A leucine on a helix, with a glutamate beside it and an aspartate in the loop that follows, marks the site on the target, the UPF0125 protein DEO98_04195 from Legionellales. The binder is a nanobody. All structures and outcomes here are predictions, and none has been checked by experiment.

Target sequence: MHFVCALRNSMVKIEIAYVAQNQAYFYQILELPVNTTVEQALELSDIYCNFPETKTLTVGIFAKAVSRTQLLVTGDRIELYRPLTLNPKDRRKLLSKSSKKA

Starting nanobody: QVQLQESGGGLVQAGGSLRLSCAASGTIFSINPYGWYRQAPGKEREFVAAISSGGVTVYADSVKGRFTISRDNAKNTVYLQMNSLKPEDTAVYYCAVRVRRPGGIYGKDYWGQGTQVTVSS

Predicted starting complex, target first:
């Protein structure tokens, strides 16, 4: 793990996950420089192109809302939350690793 | 069919400047993020800079403040303006694009052939 990482302390590896109202699932892994913000990662990802509604959604990491200006660390998973409801099925998908799209 | 062609490399003295270009074809340029990477002899390839479809940029700490990535959607070209060059910047520079693969798998990277940048002291 540690040696294979080859990330020269200058990079972070993060995930982005989102479940749309129609149950479509978005999952993406990015490697980005240290000091990259949540918003920079979202902009460099495919999420806004595929799901434009996410531009204004609340973002969270580990089930806690975070600022889009928060700096990322390796292992962070950025999650986008629809404001109307988070039924148990959608919440489970956002917190789960089972829908790997790699 | 995705093709990236870098140009603009060369020999330059420390403190000098170069502008790299990356011409892209075979994909819809305006919707893809692009990046620059570099590889020095005997070293692993390292991230230099990336730019999103919306123009948002990120930089490796080693080049921040000296290098500027930009894009021109009308010319299907990505640029890397390199100022205040140091001998440590000597490397082959590669342009890259991340294009989403069929079946919803996270995107596929395509690479150019690279352009040599040599910074003499």

Numbering is sequential along each chain and follows no antibody scheme. In the starting model that leucine, target Leu44, meets the binder's CDR2 residues Ser52 and Val58. Binder Phe47 rests on target Met11 and Pro33, while CDR3 reaches target Gln28, Ile29 and Asn50. Each trial is compared with the parent sequence, meaning the best design so far.

Trial 1 makes Ser52Leu and Tyr106Phe, and computed binding goes down sharply. Ser52 had sat against target Glu43 and Leu44, and Tyr106 against target Gln28 and Ile29; the variant has no reliable pose. Leucine may crowd the helix, but its effect cannot be separated from the loss of the tyrosine hydroxyl.

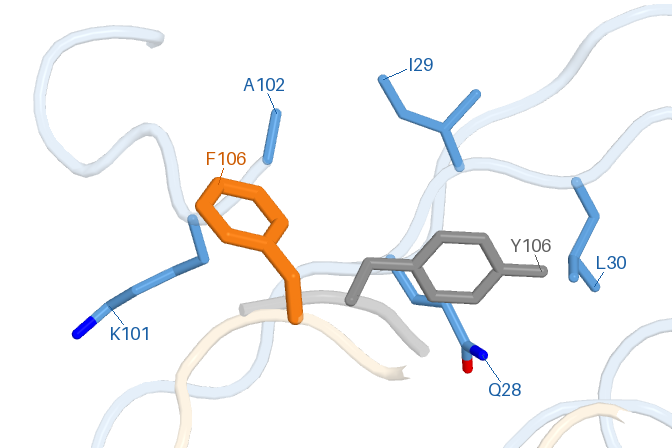
Tyr106Phe on the parent pose, with the old side chain gray, the new one orange, and target residues including Gln28, Ile29 and Leu30 blue. Each close-up shows one of several predicted models, with close polar atoms joined by dashes; the text counts only contacts that most of the models share.

Trial 2, Ala50Val with Tyr106Arg, underperforms badly in silico. Ala50 had only grazed target Leu44, and the variant cannot be placed with confidence. A flexible, charged arginine may be a poor substitute for the ring lying on target Gln28 and Ile29.

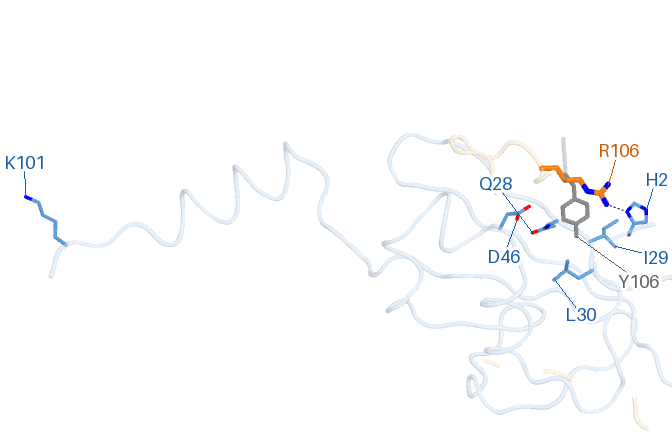
Tyr106Arg with target Gln28, Ile29, Leu30 and Asp46.

In trial 3, the pairing of Ser52Ile and Ile105Tyr is computed to be strongly unfavorable. Ile105 had scarcely reached target Lys101, whereas Ser52 lay directly against the helix. No dependable complex emerges, so crowding by the branched isoleucine is only a guess.

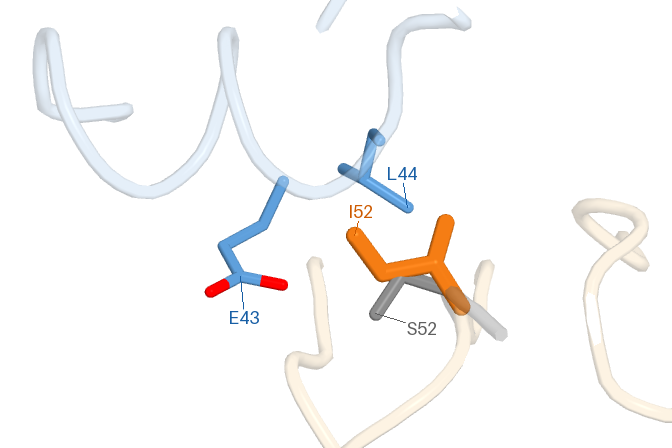
Ser52Ile on the parent pose, beside target Glu43 and Leu44.

Trial 4 combines Ile51Thr and Ser52His, and computed binding goes far down. Ile51 had merely brushed target Leu44, and neither new residue can be located reliably. A histidine ring may need more room than serine occupies beside target Glu43.

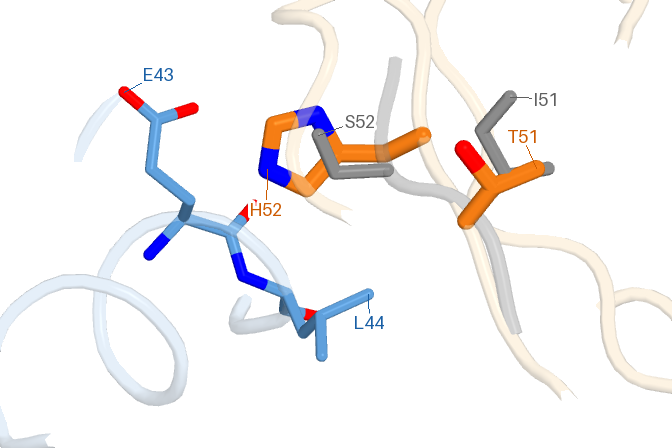
Ser52His and Ile51Thr on the parent pose, with target Glu43 and Leu44.

With Val58Gln and Arg100Leu, trial 5 underperforms by a wide margin in silico. Val58 had nestled among target Pro33, Gln40 and Leu44, and Arg100 had hydrogen bonded to target Asn50. The docking becomes uncertain, plausibly because a polar amide meets a largely nonpolar patch while leucine cannot supply the hydrogen bond.

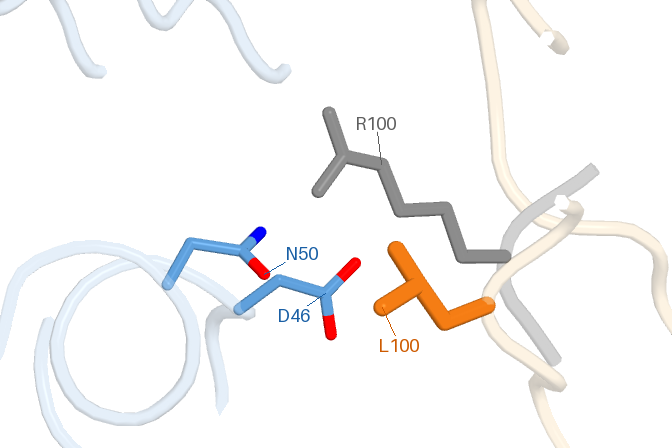
Arg100Leu on the parent pose, near target Asp46 and Asn50.

Trial 6 introduces Ala50Met and Ile105Thr, a pair computed to be very unfavorable. The old residues had only glancing contact, with target Leu44 and Lys101 respectively, and the variant has no trustworthy placement. These contacts do not explain so large a loss.

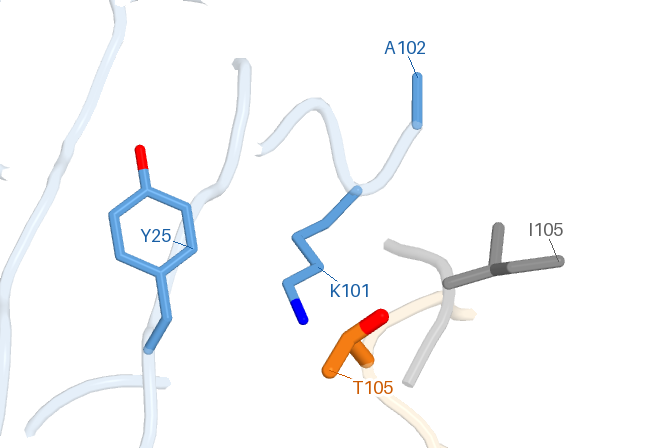
Ile105Thr on the parent pose, with target Tyr25, Lys101 and Ala102.

Ala50Tyr and Ser52Lys make up trial 7, where computed binding goes down steeply. Small residues near target Leu44 become large ones, and no convincing pose remains. Lysine could in principle pair with target Glu43, but the added bulk may outweigh that attraction.

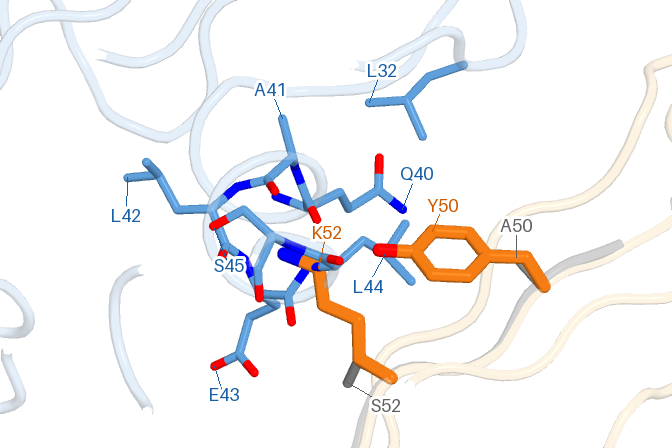
Ser52Lys and Ala50Tyr on the parent pose, along target Gln40 through Ser45.

Trial 8, carrying Pro33Lys and Val58Ala, greatly underperforms in silico. The binder's Pro33, in CDR1, had just skimmed target Leu44, and the variant's position is unresolved. Alanine probably underfills the space between target Pro33, Gln40 and Leu44, while lysine brings a charge toward the leucine. The starting design is still the parent sequence.

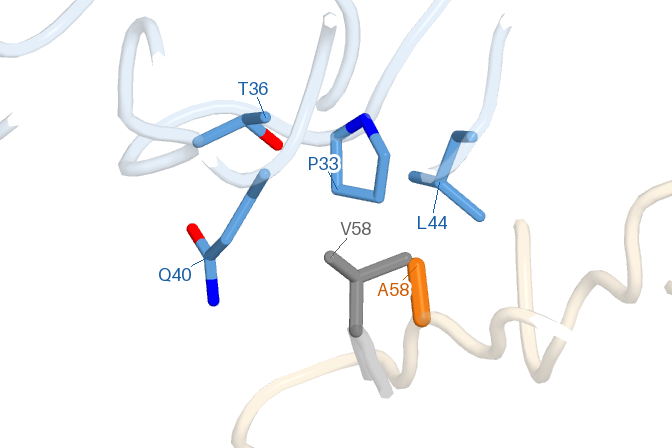
Val58Ala with target Pro33, Thr36, Gln40 and Leu44.

Trial 9 makes Pro33Val and Tyr106Leu, and computed binding goes up sharply. Val33 presses against target Leu44, which proline hardly reached. The pose shifts, and Leu106 lies on target Phe26 and Gln28, where tyrosine had covered Gln28 and Ile29. Elsewhere, binder Arg100 gains contact with target Cys49, and the backbone of binder Gly107 hydrogen bonds to target Asp46. Better nonpolar fit on both helix and strand is a likely reason, though neither change can be credited alone. Both are carried into the new parent sequence.

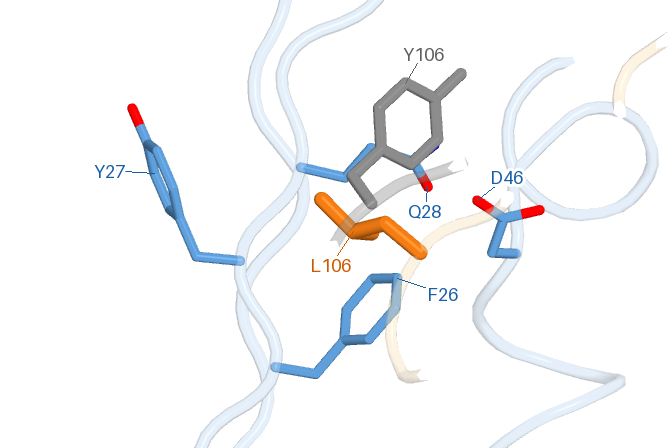
Tyr106Leu with the old binder laid onto the new pose, beside target Phe26, Tyr27, Gln28 and Asp46.

In trial 10, Val58Lys with Arg100Leu is computed to be highly unfavorable. In the parent, Arg100 touches target Cys49, forms a salt bridge with Asp46 and hydrogen bonds to Asn50. Leucine can make neither polar link, and lysine puts a charge where Val58 met target Pro33 and Leu44. Either could explain why the model finds no firm pose.

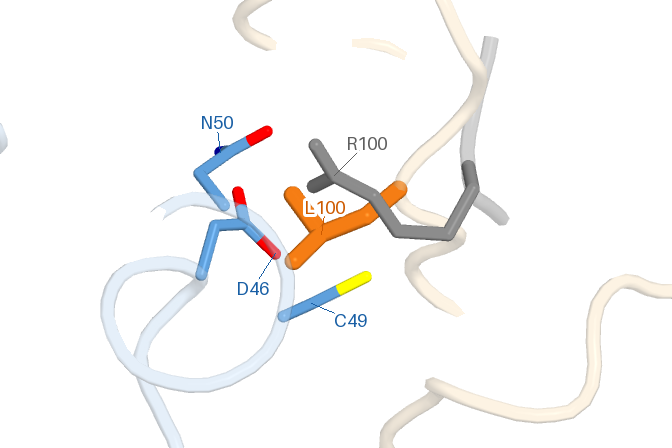
Arg100Leu on the parent pose, with target Asp46, Cys49 and Asn50.

Trial 11 pairs the reversion Val33Pro with Gly107Tyr and underperforms heavily in silico. It removes the valine resting on target Leu44 and adds a large ring where the glycine backbone bonded to target Asp46. No reliable complex is predicted, perhaps because both contacts suffer.

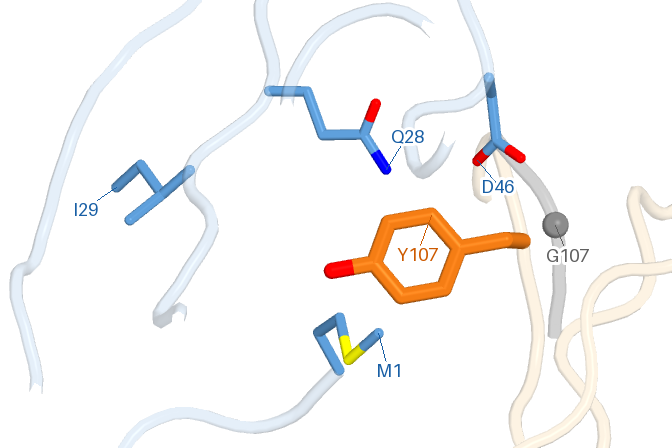
Gly107Tyr on the parent pose, near target Gln28, Ile29 and Asp46.

Trial 12, Gly54Ser with Arg100Gln, outperforms the parent sequence in silico. Gly54 had little contact with target Glu43, whereas serine offers the carboxylate a hydrogen bond. Gln100 stays against target Cys49 but gives up arginine's salt bridge to Asp46 and hydrogen bond to Asn50. Meanwhile, binder Asn32 gains hydrogen bonds to target Asp46 and the backbone of Ser45. The new bonds seem to more than repay the losses, although the share of each change is unknown. Both join the parent sequence.

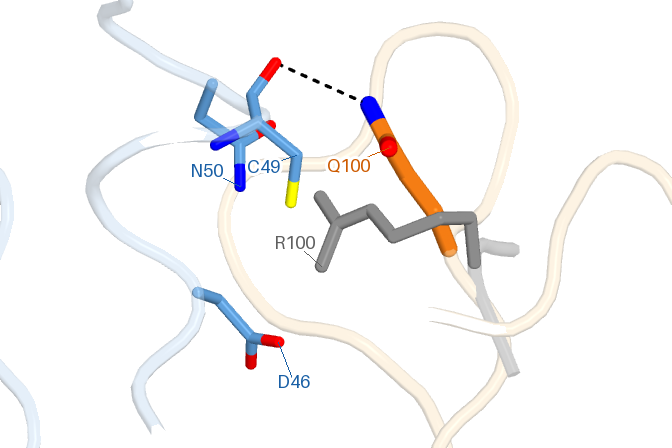
Arg100Gln with target Asp46, Cys49 and Asn50.

Trial 13 brings in Val56Trp and Leu106Tyr, and computed binding goes down markedly. Val56 had leaned on target Gln40 and Glu43, and Leu106 on target Phe26 and Gln28. The variant cannot be docked confidently, which suggests that one or both aromatic rings fit this arrangement less well than the aliphatic side chains.

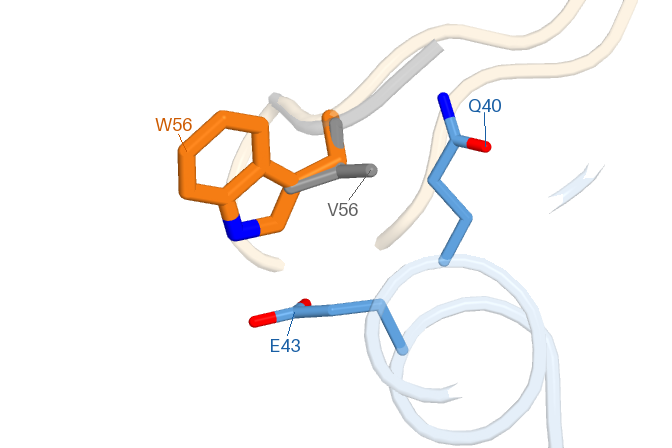
Val56Trp on the parent pose, beside target Gln40 and Glu43.

Val33Met and Gly107Ser, in trial 14, are together computed to be strongly unfavorable. Met33 only grazes target Leu44, where valine sat firmly. Ser107 keeps the backbone bond to target Asp46 and adds a side-chain bond, while binder Asp61 and Gln100 gain hydrogen bonds to target Asn35 and Asn50, respectively. However, binder Ser52 loses its hold on target Glu43, and binder Asn32 loses its bond to the target's Ser45 backbone. Extra polar contacts apparently cannot make up for a looser fit along the helix.

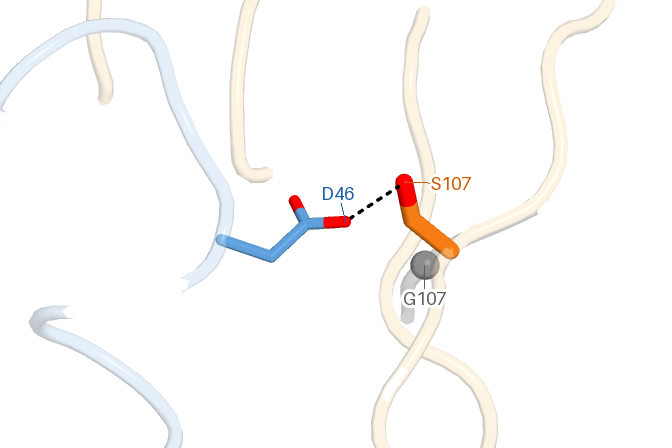
Gly107Ser with target Asp46.

Trial 15 combines Leu106Pro and Gly107Tyr, and it underperforms severely in silico. The parent's residues had covered target Phe26 and Gln28 and bonded to Asp46; their replacements have no dependable position. Adding proline and removing glycine both restrict the backbone, which may distort this stretch of CDR3.

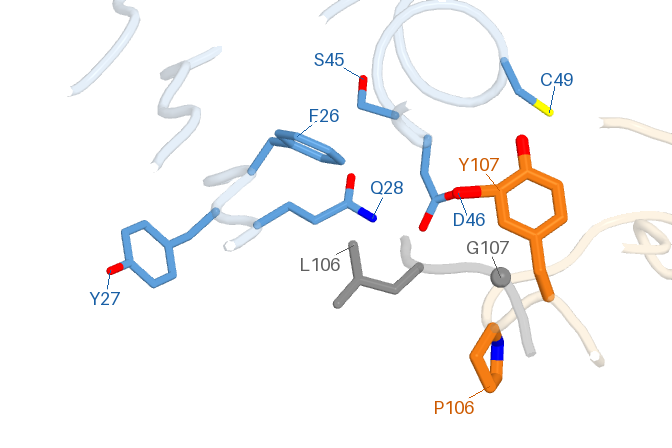
Gly107Tyr and Leu106Pro with target Phe26, Gln28, Asp46 and Cys49.

With Ile51Tyr and Leu106Gln in trial 16, computed binding goes far down. Ile51 had lightly touched target Leu44, and tyrosine finds no lasting partner. Gln106 trades leucine's contact with target Phe26 and Gln28 for a hydrogen bond to the target's Tyr27 backbone. The pose shifts and binder Gln100 bonds to target Asn50, but the bonds from binder Asn32 to target Ser45 and from binder Thr57 to target Gln40 disappear. Lost nonpolar contact and poorer alignment on the helix may both contribute.

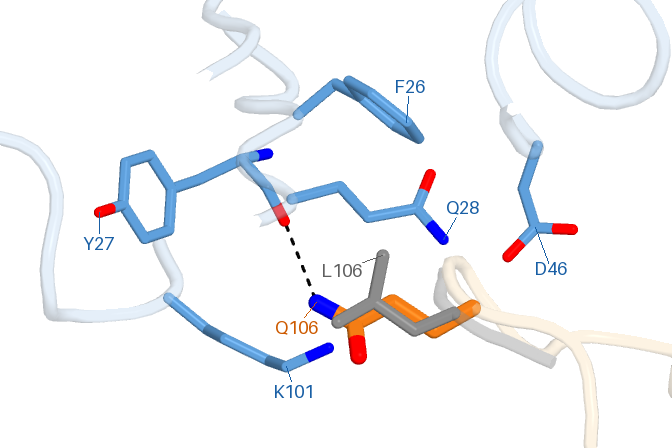
Leu106Gln with target Phe26, Tyr27 and Gln28.

In trial 17, Arg98Leu with Ile105Tyr is computed to be very unfavorable. Arg98 had lain against target Asp46 in a salt bridge and hydrogen bonded to the backbone of target Leu44. Ile105 had rested on target Phe26, with its backbone bonded to target Asn50. The variant has no credible pose, possibly because leucine cannot replace arginine's polar links, though the larger tyrosine may also interfere.

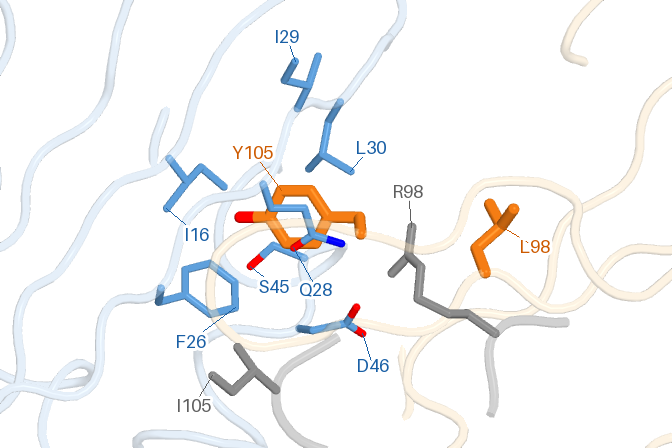
Ile105Tyr and Arg98Leu on the parent pose, with target Phe26, Gln28, Ser45 and Asp46.

The best design overall comes from trial 12 and carries Pro33Val, Gly54Ser, Arg100Gln and Tyr106Leu. It far outperforms the starting nanobody in silico, and its interface is predicted with confidence.

Final sequence: QVQLQESGGGLVQAGGSLRLSCAASGTIFSINVYGWYRQAPGKEREFVAAISSSGVTVYADSVKGRFTISRDNAKNTVYLQMNSLKPEDTAVYYCAVRVQRPGGILGKDYWGQGTQVTVSS

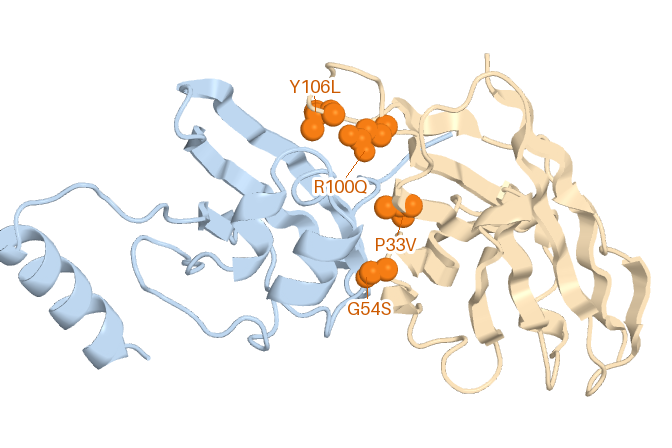
The whole final complex, with the target pale blue, the binder pale orange and the side chains that differ from the start as orange spheres.

Against this target, the predictions favor compact nonpolar side chains around Leu44, supplied by binder Val33, Ala50 and Val58, with binder Phe47 covering target Met11 and Pro33. Along the same helix, small hydroxyl residues at binder positions 52 and 54 suit target Glu43, while binder Val56 and the Thr57 backbone hold target Gln40. Target Asp46 is met by the charge of binder Arg98, the amide of Asn32 and the backbone of Gly107. With those in place, a neutral glutamine at binder position 100 serves against target Cys49. On the strand, aliphatic residues at binder positions 105 and 106 cover target Phe26.

Because the changes came in pairs, what to avoid at any single position remains an inference. The predictions disfavor designs with more bulk at binder positions 50, 52, 56 or 107, a polar or shortened side chain at 58, a long one at 33, or the loss of Arg98 or Leu106. They favor added hydrogen bonds where the close fit around target Leu44 and Phe26 is preserved.